# Designing a minibinder against a bacterial deaminase

The target was a bacterial CMP/dCMP-type deaminase domain-containing protein.

Target sequence: MITTQDYTYLERCVELAAIALEEGNEPFGSVLVSEGGDILFEDYNKISSGDPTKHPEFAIAQFASIHLSESERHHATVYTSGEHCPMCASAHGLAGLGRIVYASSSAQLREWRKEWGQKASNLKR

Starting minibinder: MTTKEKAERQLKALNKAVKEGRIKNKEEQYAALMQLFGPLIEKDPNLKLYFDEETDEFKIKEV

Predicted starting complex, target first:
């Protein structure tokens, strides 16, 4: 169940996503939160550096692998503005990280996509 | 900052990126919208984002 505190962390993620976008990157932001509710690490997309793997979810997996015990990783939560790509999902699993919470479309947001005439199409580029 | 003020900041970043050609089509705009506004919309159901076809911009209003 999504708590009020979960939404606070998600708000930080979307703030970080805006910073990424302002800096010329894709709008992804993520935070790593301990079982006790402490933000341990936060990052945003930095692919404008020329490194296409500069994803915040990947940096989180690297940070957690270096700095947290197996138990701490298992009980930590990753919050993110958008869903993990295949690279980041694999890294999350290899690091033994626990719960993922991401900003998902609400009924209201799905209504907007329908109202705007959004087709269910993704152009591969 | 209030939720509305945060949403207005996010919207400004999005619309600027569109005008500068860094976000090129509606599919990319929708993807960015989802990643910038989801938690804010969920937190404050009185905020409504909409697309203004006359200005070709996303805008926000409080209802």

All structures and outcomes described here were computed, and none was measured.

## Binder helix 2 and its neighbors

Q35M+K48Y was a large predicted loss for binding against the starting design, which served as the reference, the best design so far. In helix 2, binder Q35 had rested against target F28, S81 and G82, while K48 in strand 1 had grazed target W112. The variant could not be placed reliably, and neither mutation could be blamed alone.

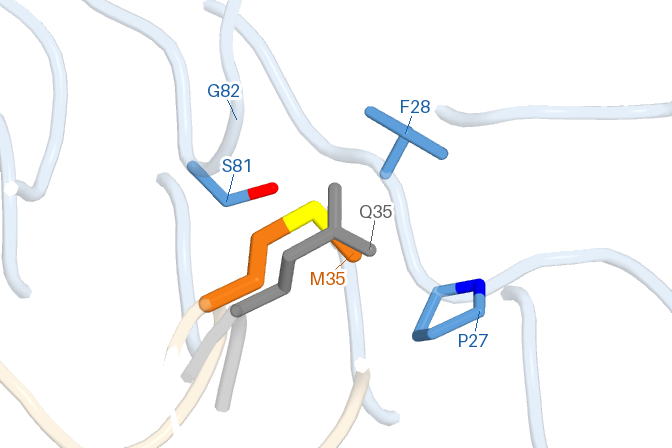
Q35M overlaid on the earlier pose near target P27, F28, S81 and G82, with the old side chain gray, the new one orange and target residues blue. These views use one predicted model apiece and draw its polar contacts as dashes; the text counts only contacts that most of the models share.

With A32D, predicted affinity went down. Binder A32 in helix 2 had only brushed target P27. The mutation added size and a negative charge there, but without a dependable pose the contacts could not explain the decline.

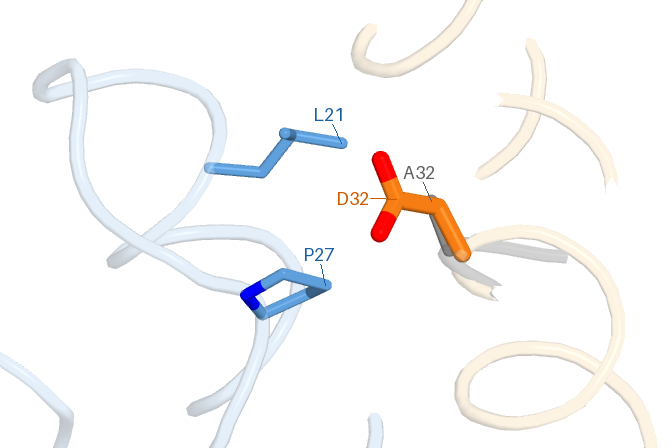
A32D beside target L21 and P27.

When L14I+Y30K was tried, modelled binding dropped sharply. Binder L14 in helix 1 had lightly touched target L21, and Y30 in helix 2 had lain against target W116 and Q118. The variant's position was uncertain, though trading an aromatic ring for a flexible, charged chain may have cost useful packing.

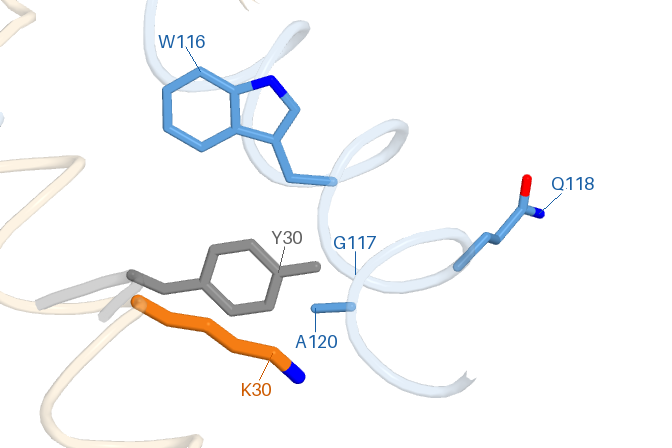
Y30K near target W116, G117, Q118 and A120.

Q10A was predicted to be neutral for binding and was not kept. Binder Q10 in helix 1 had hydrogen-bonded to the backbone of target V14, whereas alanine just reached target A18. Nearby, binder A13 moved its contact from target E22 to L21. The hydrogen bond appeared dispensable, perhaps because water could satisfy the same groups.

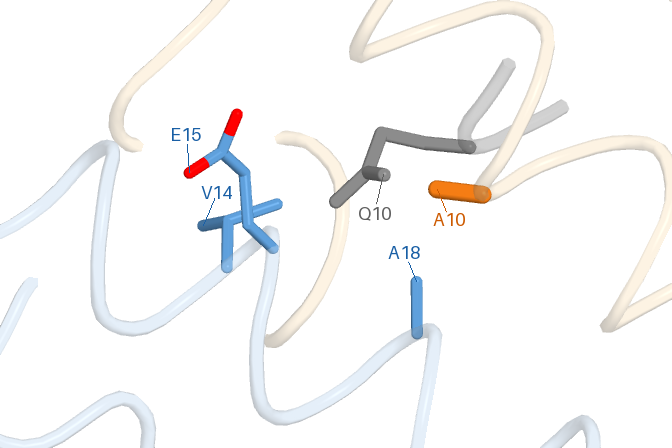
Q10A with target V14, E15 and A18.

For L14I+P45S, computed affinity fell steeply. Binder L14 and the loop residue P45 had made only glancing contacts, with target L21 and Q108 respectively, yet no trustworthy pose emerged. Branching near a helical backbone or losing a rigid proline could have disturbed the binder's own shape.

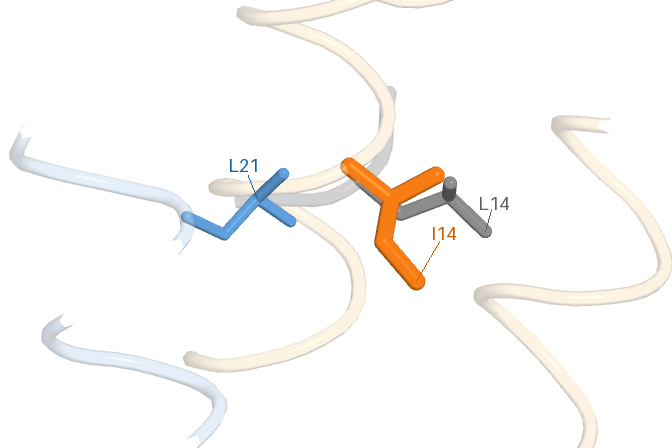
L14I next to target L21.

L33I was tried next, and binding rose in the model. Binder L33 in helix 2 had lacked a consistent target contact, but isoleucine settled against target W112, plausibly presenting its nonpolar branch better to the indole ring. The salt bridge to target E15 also passed from binder K6 to R9. This variant became the reference.

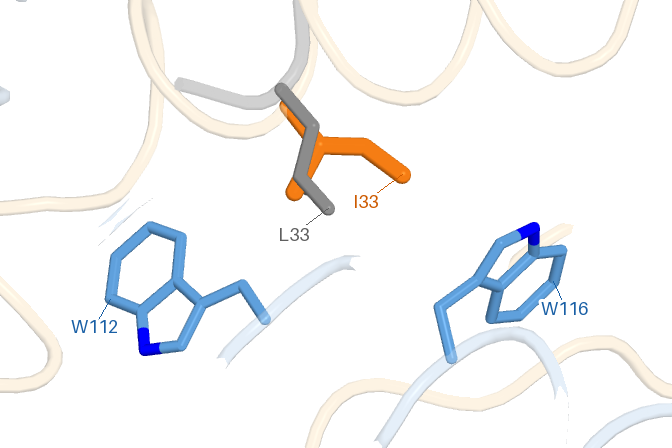
L33I with target W112 and W116.

L14T+E42K was a heavy loss for predicted binding, and its pose was unresolved. Threonine put a polar, branched side chain where binder L14 had skimmed target L21. Lysine reversed the charge of binder E42, which had leaned on target Y7 from helix 2. Either could have been responsible.

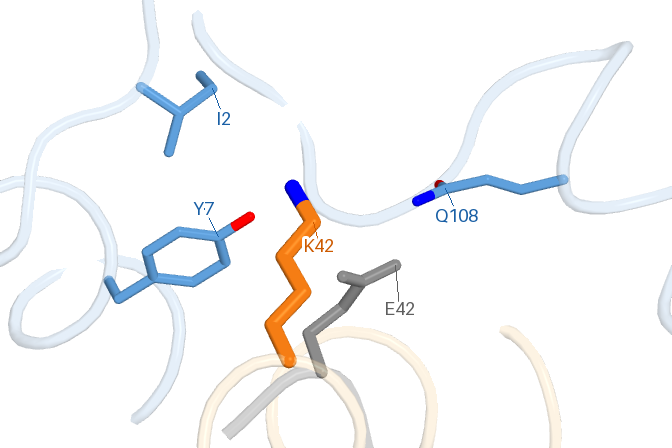
E42K superimposed on the earlier pose near target I2, Y7 and Q108.

## Binder helix 1 and the target's glutamates

With K6L+Q10A, predicted affinity went up, and both mutations joined L33I in the reference. Binder K6 had formed a salt bridge with target E11, whereas leucine lay across target E11, V14 and E15. A10 again gave up the hydrogen bond to target V14. Binder T3 gained a hydrogen bond to target E11, R9 a salt bridge to target E22, and L40 a contact with target V14.

Since Q10A had been neutral earlier, K6L was the likelier contributor, although it was never tested alone. Glutamates have nonpolar stems, and leucine could cover these and the valine while its neighbors served the charged tips.

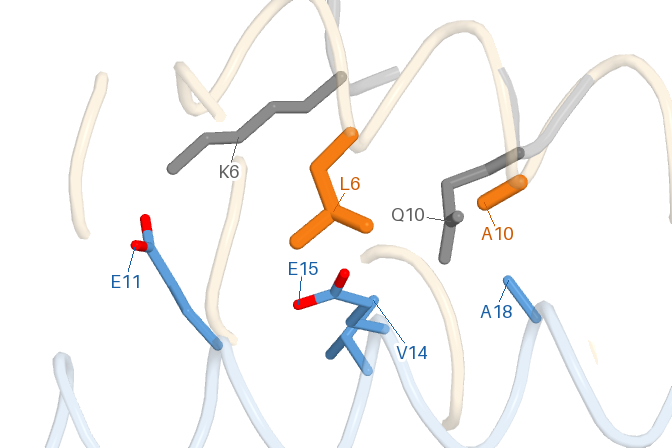
K6L+Q10A facing target E11, V14, E15 and A18.

When L6F+K26R was tried, modelled binding fell far below the reference. Binder L6 had fitted against target E11, V14 and E15, and K26 in helix 2 against target W116 and A120. Both replacements were bulkier, so crowding was possible, but there was no reliable pose to confirm it.

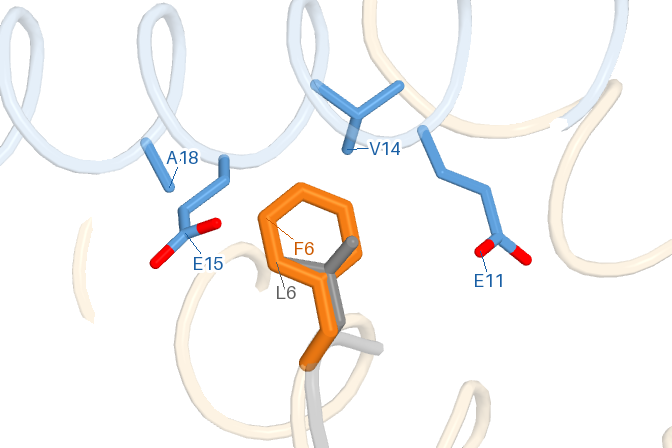
L6F placed on the earlier pose with target E11, V14, E15 and A18.

R9E+P39L was a major predicted loss for binding. Binder R9 had paired with target E15 and E22 and touched I19, while glutamate held no lasting contact. In helix 2, binder P39 had nestled among target Y7, L10, V14 and A103. Leucine kept Y7 and L10 and reached E11, but left V14 and A103, and binder E42 lost its hydrogen bond to target Y7. Both charge reversal and a poorer fit probably mattered.

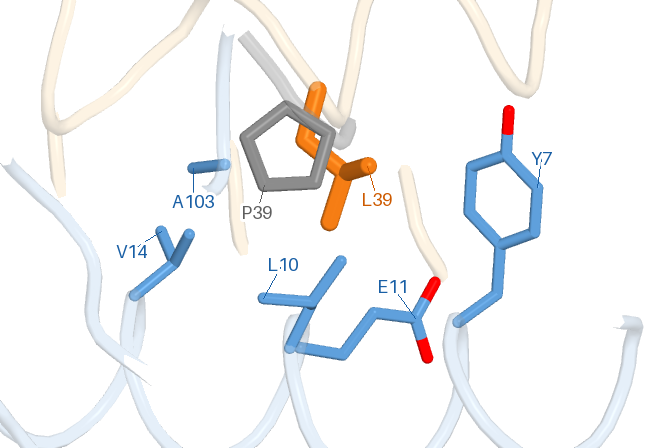
P39L among target Y7, L10, E11, V14 and A103.

For R9M+A17F, computed affinity went sharply down, and the binder had no well-defined placement. Methionine could not reproduce the salt bridges from binder R9 to target E15 and E22. Phenylalanine added a large ring where binder A17 had met target L21. The effects of charge and bulk could not be separated.

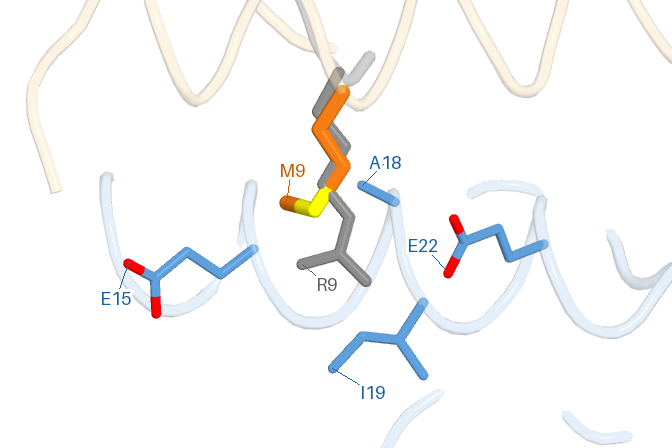
R9M near target E15, A18, I19 and E22.

On trying L6M+Y30L, the model showed a large drop in binding. Binder M6 retained target E15 but lost E11 and V14. Binder Y30 had contacted target W112 and R113, whereas leucine met R113 and W116. Both replacements were hydrophobic, which suggested that shape mattered as well as nonpolar character.

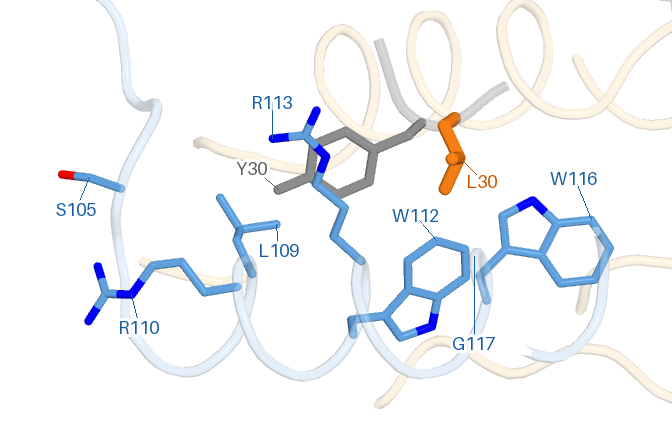
Y30L near target L109, W112, R113 and W116.

A13V left predicted binding essentially unchanged and was not adopted. Binder V13 kept the alanine's contact with target L21 and also reached E22, and the backbone of binder L49 gained a hydrogen bond to target Q108. However, binder R9 lost its salt bridge to target E22, so the changes may have cancelled.

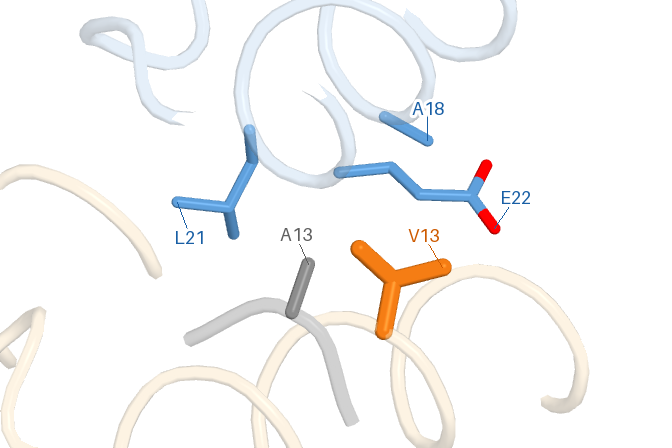
A13V beside target A18, L21 and E22.

## The target's tryptophans and surrounding loops

With F58M, predicted affinity stayed level, and the reference kept its phenylalanine. In strand 2, both residues rested on target W112 and W116, although binder E42 lost its hydrogen bond to target Y7 in the variant. A flexible nonpolar chain apparently served these tryptophans as well as a ring did.

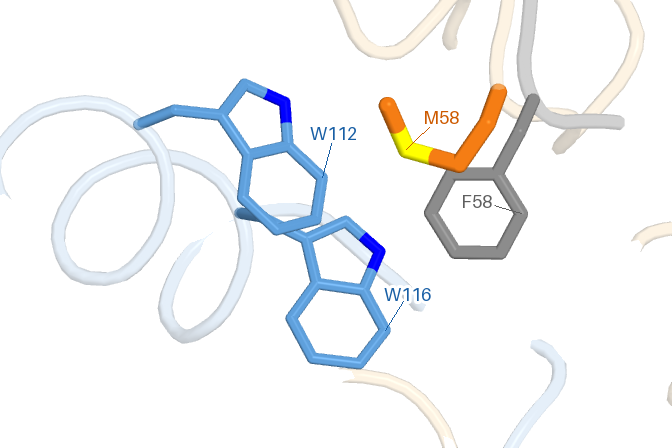
F58M against target W112 and W116.

When L6A+Q35F was tried, modelled binding declined steeply. Binder A6 scarcely reached target E11 and V14. Binder F35 kept target F28 and G82, left S81, and added S104, L109 and W112, with a backbone hydrogen bond to S104. The whole binder shifted, however, separating its A17 from target L21 and its Y30 from target R113. The new local contacts seemingly failed to repay what was lost elsewhere.

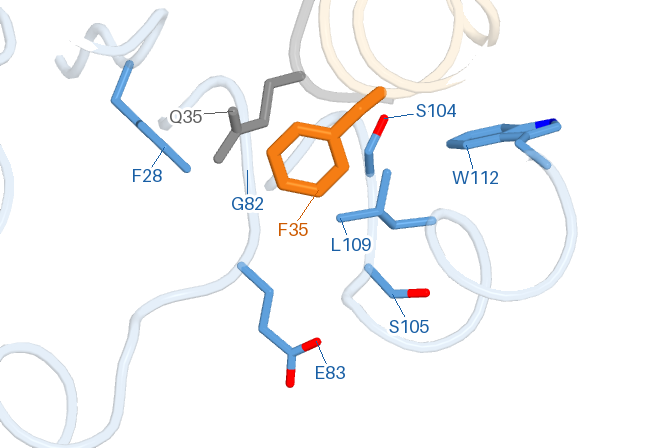
Q35F among target F28, G82, S104, L109 and W112.

R9E+A17S was a predicted loss for binding. Binder S17 preserved the contact with target L21, but E9 surrendered the salt bridges to target E15 and E22 and placed a negative charge near E22. Charge reversal was the more evident explanation, consistent with the earlier variants lacking this arginine, although none isolated it.

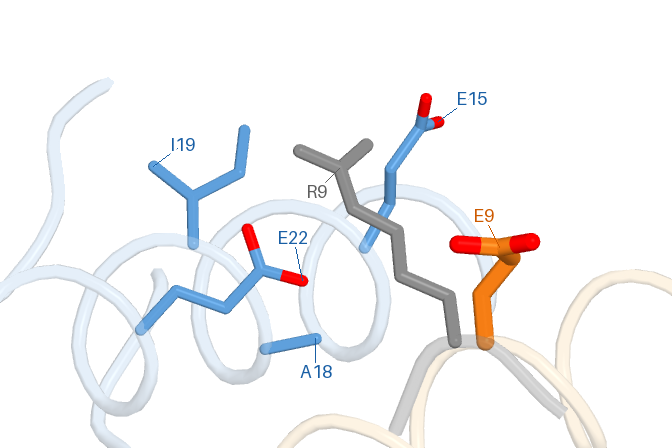
R9E facing target E15, A18, I19 and E22.

For A32D+I33L, computed affinity went up, and this variant became the reference. Binder D32 rested on target P27, which alanine had only brushed, and the restored L33 met target W116 where isoleucine had met W112. Binder Y30 gained target W116, M34 gained target R113 and L14 gained target L21, while F51 and Q29 parted from target W116.

A32D alone had lowered predicted binding in the starting design, which also carried L33 but lacked K6L+Q10A. The effect of these helix 2 residues therefore seemed to depend on the rest of the interface, perhaps on how helix 1 was seated.

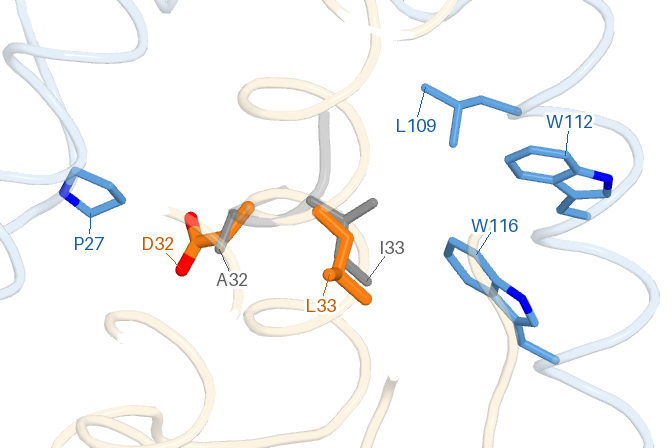
A32D+I33L with target P27, L109, W112 and W116.

L49M+D56T was tried, and binding weakened in the model. In strand 1, binder L49 had spanned target W112 and W116, whereas methionine reached only W112. In strand 2, T56 lost the faint contact of binder D56 with target S121. Reduced coverage of the tryptophans was a plausible cause.

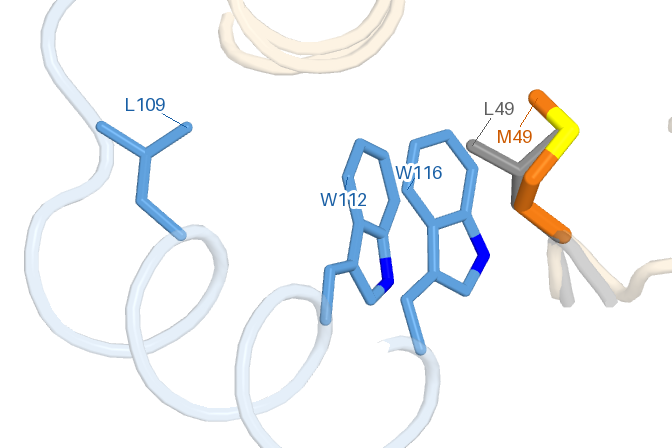
L49M near target L109, W112 and W116.

K26S+L40N was a large loss for predicted binding. Shortening binder K26 removed its contact with target S121. Binder L40 in helix 2 had covered target V14, but the polar asparagine only grazed target Y7. The binder moved, breaking the salt bridge from its E27 to target R113 and the contact of its D32 with target P27. Either original residue may have helped to seat the helix.

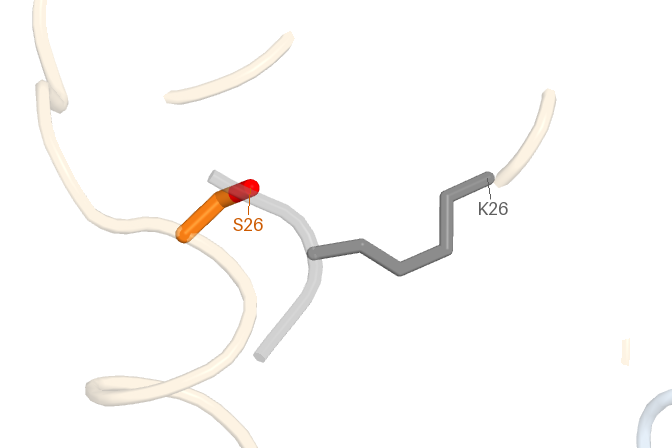
K26S with the old binder overlaid on the new pose, where no target residue was close enough to draw.

## The complete interface

The best design carried K6L+Q10A+A32D, with position 33 back at its original leucine. Its predicted binding was far better than that of the starting design, and its interface was modelled with confidence.

Final minibinder: MTTKELAERALKALNKAVKEGRIKNKEEQYADLMQLFGPLIEKDPNLKLYFDEETDEFKIKEV

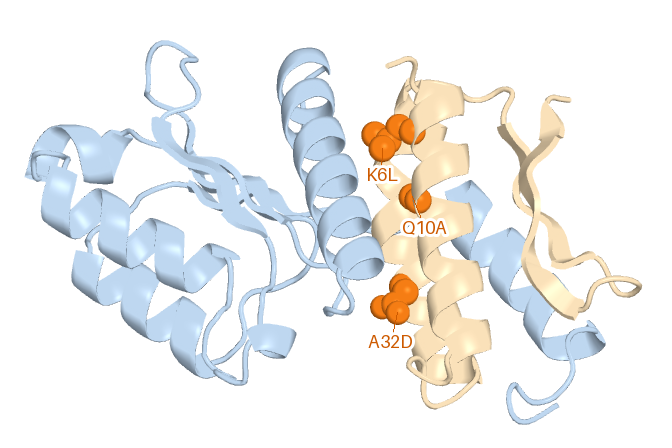
The final complex, with the target pale blue, the binder pale orange and side chains that differ from the start as orange spheres.

Along the target helix bearing E11, V14, E15 and E22, the predictions favored nonpolar packing flanked by polar partners. Leucine at binder position 6 and a positive arginine at 9 suited this face, supported by binder T3 and K43 at target E11. Compact P39 and hydrophobic L40 of the binder covered target V14, and alanine sufficed at position 10.

Around target W112, R113 and W116, the predictions favored aromatic Y30 and nonpolar L33 and L49 on the binder, with E27 pairing with the arginine. Binder position 58 accepted phenylalanine or methionine. D32 at target P27 was favorable only in combination with other mutations.

The predictions argued against removing the positive charge at binder position 9, reshaping L6, replacing L14 or Y30, putting larger nonpolar residues at Q35, and shortening K26 or making position 40 polar. These warnings all came from paired mutations, so each was less certain than the outcome of its variant.